The starting design is a 64-residue minibinder against ISCU, the iron-sulfur cluster assembly enzyme, from Sauria.

Target sequence: MAALRASGVRAAVLLRPGLARPPPAAGYHEKVVDHYENPRNVGSLDKKAKNVGTGLVGAPACGDVMKLQVEVDENGKIIDARFKTFGCGSAIASSSLATEWVKGKTVDEALKIKNTDIAKELCLPPVKLHCSMLAEDAIKAALADYKLKQGPNPAGPEKSTASM

Starting binder sequence: GEYADLIIEFKISNIKSEKDLIDAFFDEVDIIFGNREIYPDEKMKLTETSDGYYRISRSIWVKQ

The predicted pose of the binder on its target:
């Protein structure tokens, strides 16, 4: 049954009782399977909160989309990270691992995480390297969004005509 | 857990960019599933309906 949430949105979840859970795709390294079957930090944070940065990456037409969010404390430290990913097992594993790695890091430290580090940890084959790139891009987008929310540096702050 | 087909459609006139579509999609997923884990079995599919909606569809497994 379609559930109307807002004007211009139609949604349906059509249950198929009796069908088995889809198996993990063949050929994934055990670390990928672990993150696929036991993803870390699945969920969402309040995207409107000033201390939350949201990264939205991927392309619906290409079939992979990823949301990664970080909550940053007053000292610039990432204290929570959450993700949702629709994509292949390598994309899910890359975003799951990314949320683990950014927690506890400062914004500057998290920006140093590279797709090659993620790909090595998950033993991704060359054909799946783009999945780790999406995760790096998601981190960067979330941190850029966070930084933007902290206020633009005043682009013309020198309205120093206040006192004579 | 339950195996299901997920279909979410957004009126095209309400969507201003690809990023806006992704944002709306994840907002709707959050409404439907909250923090429940969803296990897609393939990449999501995007089509346009004849009555002016973007349609995103896929098979999923929802963990209880």
């Amino acid at each position: 049954m379609a559930a109307l949430r807002a004007s211009g949105v139609r949604a349906a979840v059509l249950l198929r009782p009796g069908l088995a859970r889809p198996p993990p795709a063949a050929g994934y390294h055990e670390k990928v399977v672990d993150h696929y079957e036991n993803p870390r930090n699945v969920g969402s944070l309040d995207k409107k909160a000033k201390n939350v940065g949201t990264g939205l990456v991927g392309a619906p037409a290409c079939g992979d989309v990823m949301k990664l969010q970080v909550e940053v404390d007053e000292n610039g430290k990432i204290i929570d990270a959450r993700f949702k990913t629709f994509g292949c097992g390598s994309a899910i594993a890359s975003s799951s691992l990314a949320t683990e790695w950014v927690k506890g890091k400062t914004v500057d430290e998290a920006l140093k995480i590279k797709n090659t580090d993620i790909a090595k940890e998950l033993c991704l084959p060359p054909v799946k390297l783009h999945c780790s790139m999406l995760a790096e891009d998601a981190i960067k987008a979330a941190l850029a969004d966070y930084k933007l929310k902290q206020g633009p540096n005043p682009a013309g702050p020198e309205k120093s005509t206040a006192s004579m | 857990g339950e195996y299901a087909d997920l279909i979410i459609e957004f009126k095209i006139s309400n969507i201003k960019s690809e990023k806006d579509l992704i944002d709306a999609f994840f907002d709707e997923v959050d409404i439907i599933f909250g923090n429940r884990e969803i296990y897609p079995d393939e990449k999501m599919k995007l089509t346009e309906t004849s009555d002016g909606y973007y349609r995103i569809s896929r098979s999923i497994w929802v963990k209880q």

All structures and binding effects described here are model predictions, not experimental findings.

The binder's first strand pairs, backbone to backbone, with the target segment from G8 to R16. Its helix lays I22, F25 and F26 across a hydrophobic patch formed by target L56, P60, V65 and F86, while binder D23, D27 and D30 meet target lysines K47, K67 and K84. Each trial makes swaps in the best binder so far, the parent sequence, and is compared with it.

In trial 1, N14T+D30Y is predicted to destabilize the complex. Binder N14 loses its hydrogen bond to the backbone of target S7. In the helix, tyrosine only grazes target K84, whereas D30 forms salt bridges with target K67 and K84 and a hydrogen bond to S44. Removing charge from between lysines is a plausible cost, though either swap could contribute.

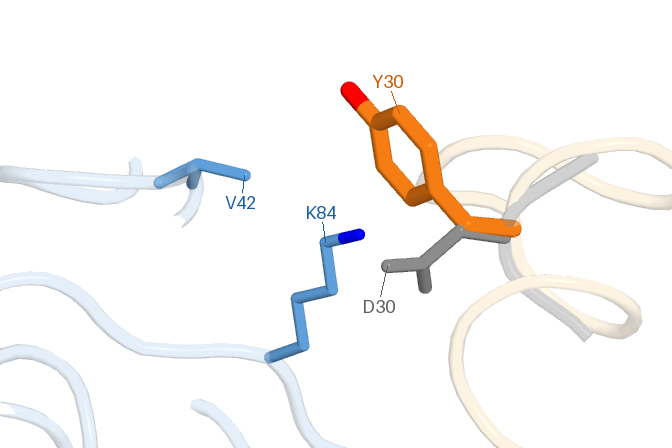
D30Y near target V42 and K84, with the old binder overlaid on the new pose, the old side chain gray, the new one orange and target residues blue. Only one of the repeated predictions is pictured each time, with dashes for its possible hydrogen bonds; the text goes by what most predictions agree on, which may be fewer bonds.

Trial 2, Y39F+W61M, ranks worse. Binder F39 keeps its contact with target P39 and adds Y36. In the binder's last strand, however, methionine only brushes target R21, where tryptophan rests against both A20 and R21. A flat ring may suit this surface better than a flexible chain.

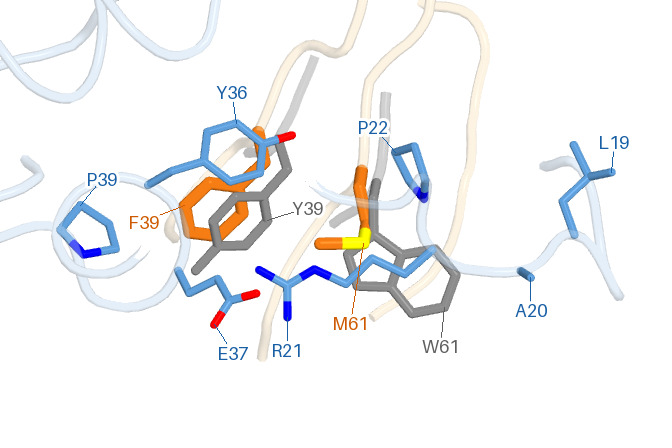
Y39F+W61M beside target L19 to P22, Y36, E37 and P39.

With R58D+W61Y, trial 3 is expected to be a far stronger binder. Y61 keeps a ring against target R21, while D58 largely gives up the arginine's contact with target F86. Binder L6 now reaches F86, and binder L46 meets target A61. Removing the long arginine may let the hydrophobic surfaces settle together, but neither swap is tested alone. Both are carried forward.

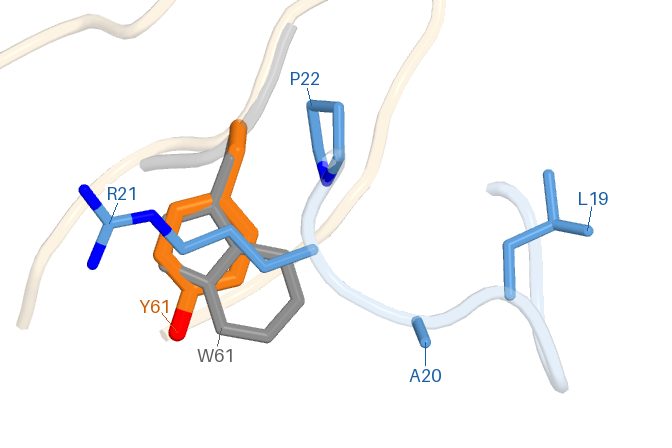
W61Y alongside target L19, A20, R21 and P22.

Trial 4 introduces N14D+D41E and ranks better. Binder position 14 makes only marginal contact with target G8 before and after. In the binder loop at 41, aspartate lies against target P22, whereas glutamate, one carbon longer, reaches a salt bridge with target R16. That reach may account for the gain, and both swaps join the parent sequence.

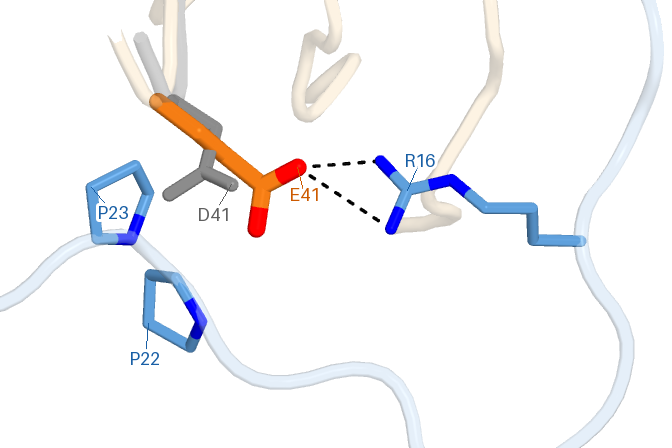
D41E with target R16, P22 and P23.

D5T+M44L, in trial 5, is expected to be a weaker binder. Threonine preserves strand pairing with target L14 but loses the aspartate's salt bridge to target R16. Binder L44 adds a backbone hydrogen bond to target G63, yet no longer reaches P60 as methionine does. Either loss could matter, and the parent sequence stays.

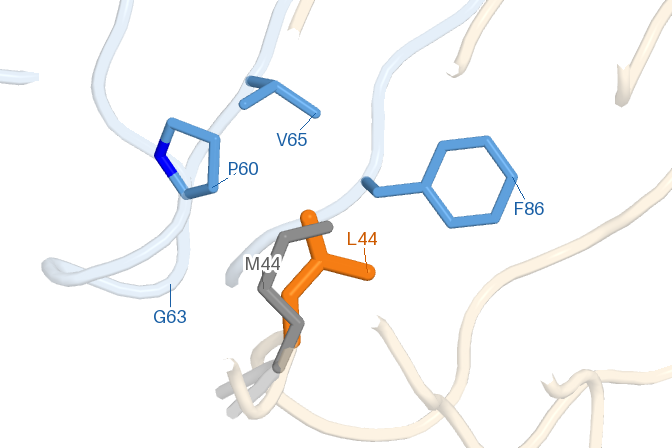
M44L among target P60, G63, V65 and F86.

In trial 6, E41D+T47S ranks far worse. Shortening the acid at binder position 41 breaks the salt bridge to target R16 and leaves only a glancing contact with P22. Position 47 has no lasting target contact as either residue. This supports glutamate over aspartate at 41, although serine, a poorer strand former than threonine, may also unsettle the binder.

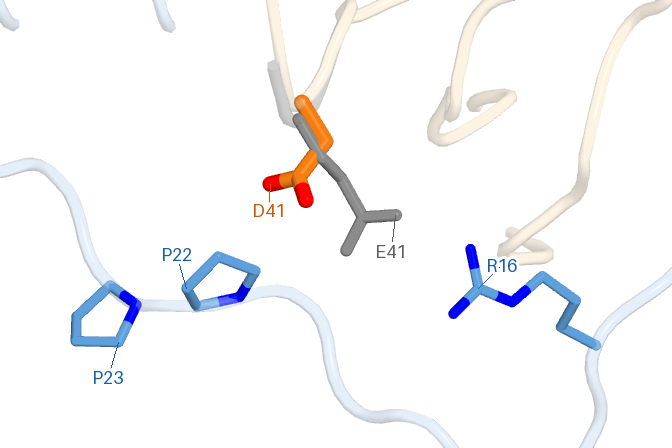
E41D near target R16, P22 and P23.

Trial 7 tests A4P+K43H, which is predicted to destabilize the complex greatly. Binder P4 touches target V13 as well as L15, but loses the alanine's backbone hydrogen bond to R16. Proline also fits poorly in most strands. In the binder loop, H43 replaces the lysine's salt bridge to target D64 with a hydrogen bond.

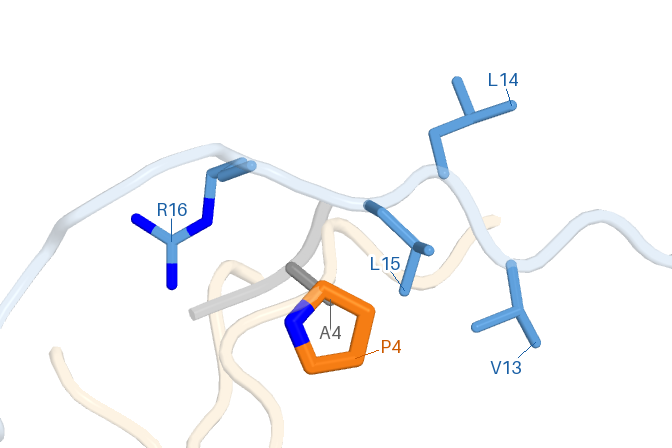
A4P facing target V13, L14, L15 and R16.

For A4L+E41L, trial 8, the ranking is essentially unchanged, and the parent sequence is kept. Binder L4 makes the same contacts as proline and loses the same hydrogen bond, so that loss alone is unlikely to explain trial 7. Binder L41 trades the salt bridge with target R16 for contact with P22. Added hydrophobic contact may compensate, which suggests that this bridge is replaceable.

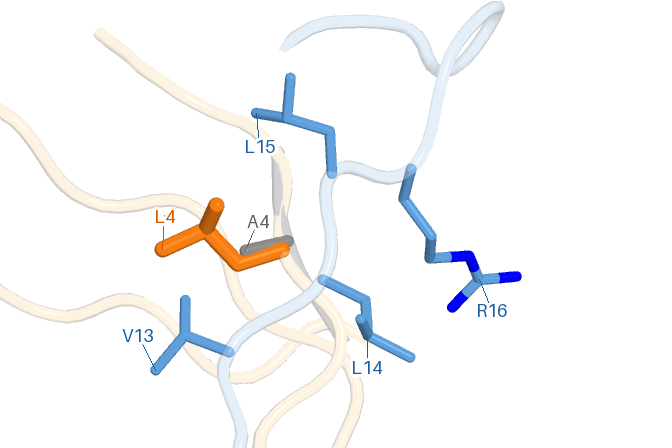
A4L next to target V13, L14, L15 and R16.

Trial 9, I22Y+D23N, is expected to be a much weaker binder. In the helix, tyrosine still meets target L56 and V65 but loses P60, perhaps because the ring fits this patch less snugly than isoleucine. Neutral N23 stays against target L56 but cannot keep the salt bridge to K47.

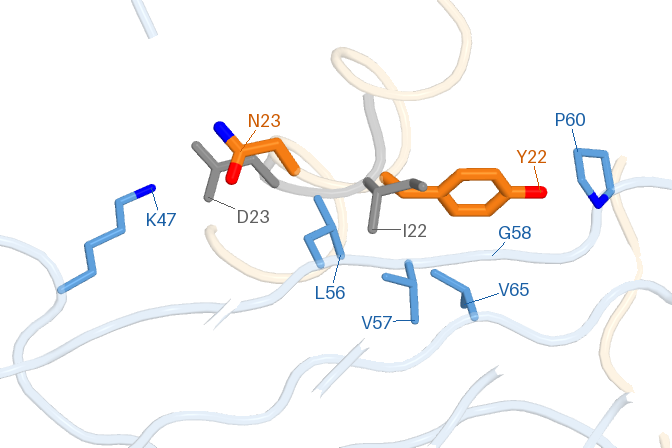
I22Y+D23N with target K47, L56, V57, G58, P60 and V65.

G34D+R36I ranks far worse in trial 10, and the binder shifts on the target. The backbone hydrogen bond from binder G34 to target K84 disappears, as does the faint contact of binder R36 with target V42. Neither new residue holds onto the target. Glycine may permit a loop shape that aspartate disfavors.

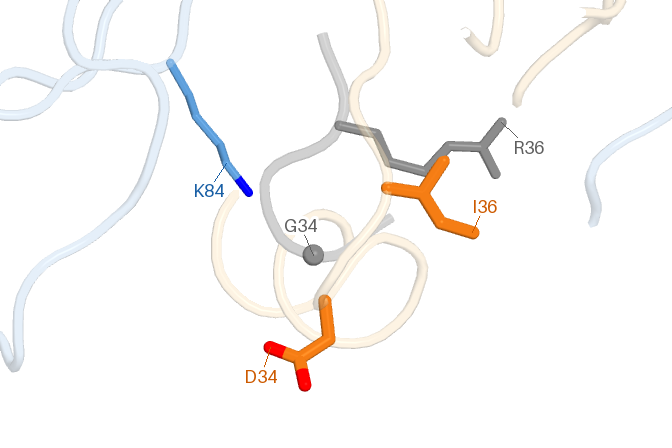
G34D+R36I with target K84.

In trial 11, K11L+D23E is predicted to destabilize the complex. Binder L11 retains strand pairing with target G8, and binder E23 retains both the salt bridge to target K47 and contact with L56. Small contacts change elsewhere, but those at the swapped positions do not explain the result.

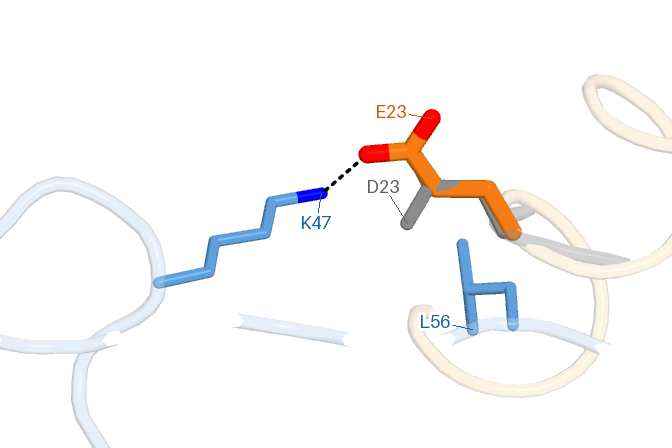
D23E beside target K47 and L56.

Trial 12 combines Y3Q+G34E and is expected to be a far weaker binder. Glutamine keeps strand pairing with target R16 and touches L19, but loses the tyrosine's packing and hydrogen bond with target R21. Binder E34 forfeits the backbone hydrogen bond to target K84. As in trial 10, an acid in place of this glycine forms no salt bridge with the nearby lysine.

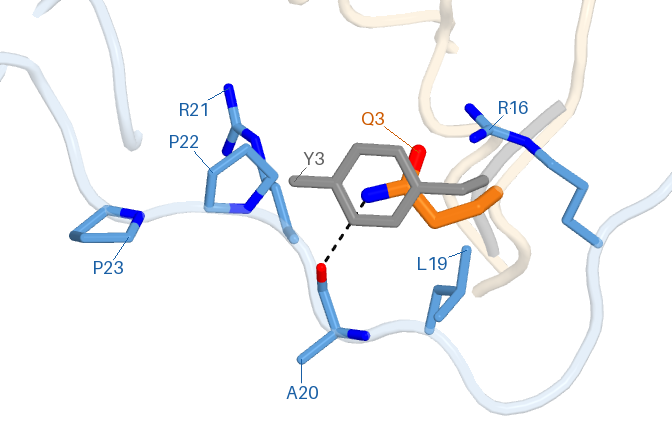
Y3Q with target R16 and L19 to P23.

Y53L+S59E, in trial 13, ranks far worse. Both swaps lie in the binder's last strand. Y53 rests against target R10, and leucine loses that contact. E59 turns a marginal contact with target R16 into a salt bridge, but the pair still falls short. The ring may matter more than another acid near an arginine already engaged by binder D5 and E41.

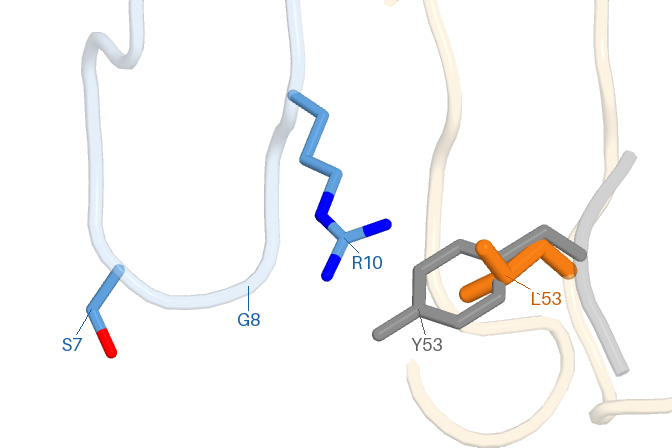
Y53L near target S7, G8 and R10.

In trial 14, K11D+I22L is predicted to destabilize the complex severely. Binder D11 still pairs with target G8, and binder L22 keeps the isoleucine's partners while adding target V57. Nearby, binder K19 loses target L56 and binder F25 loses target V65. Altered helix packing or aspartate's poor fit in strands could be responsible, but the contacts offer no clear explanation.

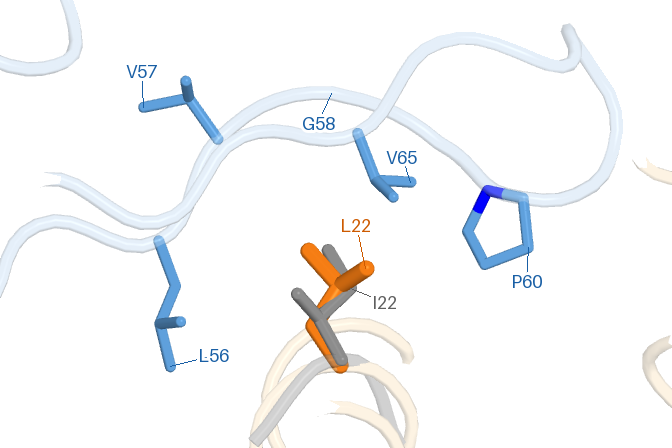
I22L among target L56, V57, G58, P60 and V65.

Trial 15, D5R+D27H, is expected to be a much weaker binder. Binder R5 keeps its backbone pairing with target L14 but puts positive charge near target R16, which loses its salt bridges to both binder positions 5 and 41. In the helix, H27 gives up the bridge to target K47. Both swaps remove acids facing basic residues, the likely source of the penalty.

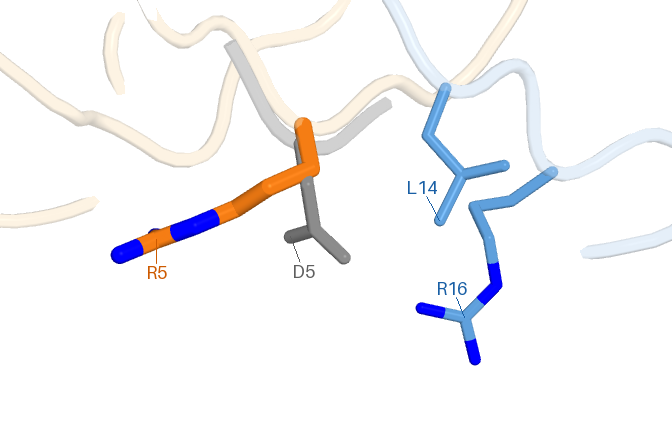
D5R next to target L14 and R16.

With D5H+L6K, trial 16 ranks far worse. Histidine, like threonine and arginine before it, maintains strand pairing but loses the salt bridge to target R16. Binder K6 touches target V13 instead of F86, removing a hydrophobic contact and introducing charge near a nonpolar surface. A new bridge from binder E41 to target R21 evidently does not compensate.

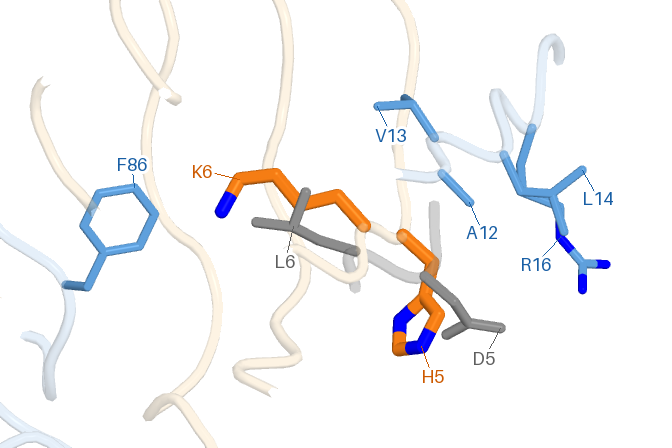
D5H+L6K with target A12, V13, L14, R16 and F86.

The best design overall comes from trial 4 and carries N14D+D41E+R58D+W61Y. It ranks far better than the starting design, and its interface is predicted with confidence.

Final binder sequence: GEYADLIIEFKISDIKSEKDLIDAFFDEVDIIFGNREIYPEEKMKLTETSDGYYRISDSIYVKQ

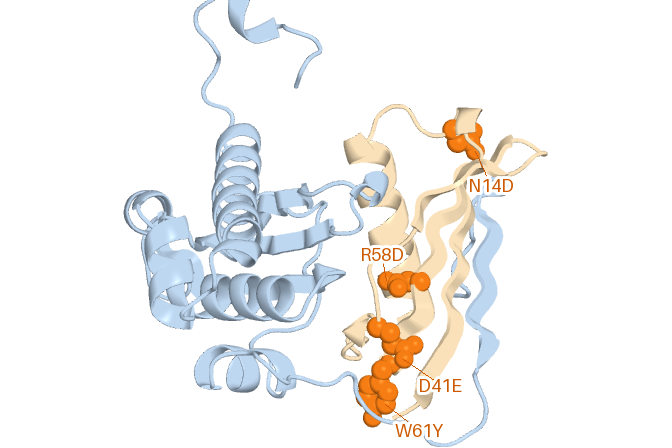
The final complex, with the target pale blue, the binder pale orange and side chains that differ from the start as orange spheres.

Because every trial pairs two swaps, preferences at single positions remain inferences. The predictions favor a binder strand paired with target G8 to R16, alongside a hydrophobic face covering target L56, P60, V65 and F86. Binder L6, I22, F25, F26 and M44 supply much of that face, and even similar replacements at 22 and 44 appear in poorer designs.

Around this core, the predictions favor aspartates at binder position 5 for target R16, at 23 and 27 for target K47, and at 30 for target K67 and K84. Position 41 does better with glutamate than aspartate, with leucine tolerated alongside A4L. Tyrosines at binder positions 3 and 61 suit target R21, and one at 53 suits target R10. The short D58 is favored together with Y61, as is keeping lysine at 11 and 43. The changes to avoid are removing those aspartates or rings, placing proline at 4 or charge at 6, and replacing the loop glycine at 34 with an acid.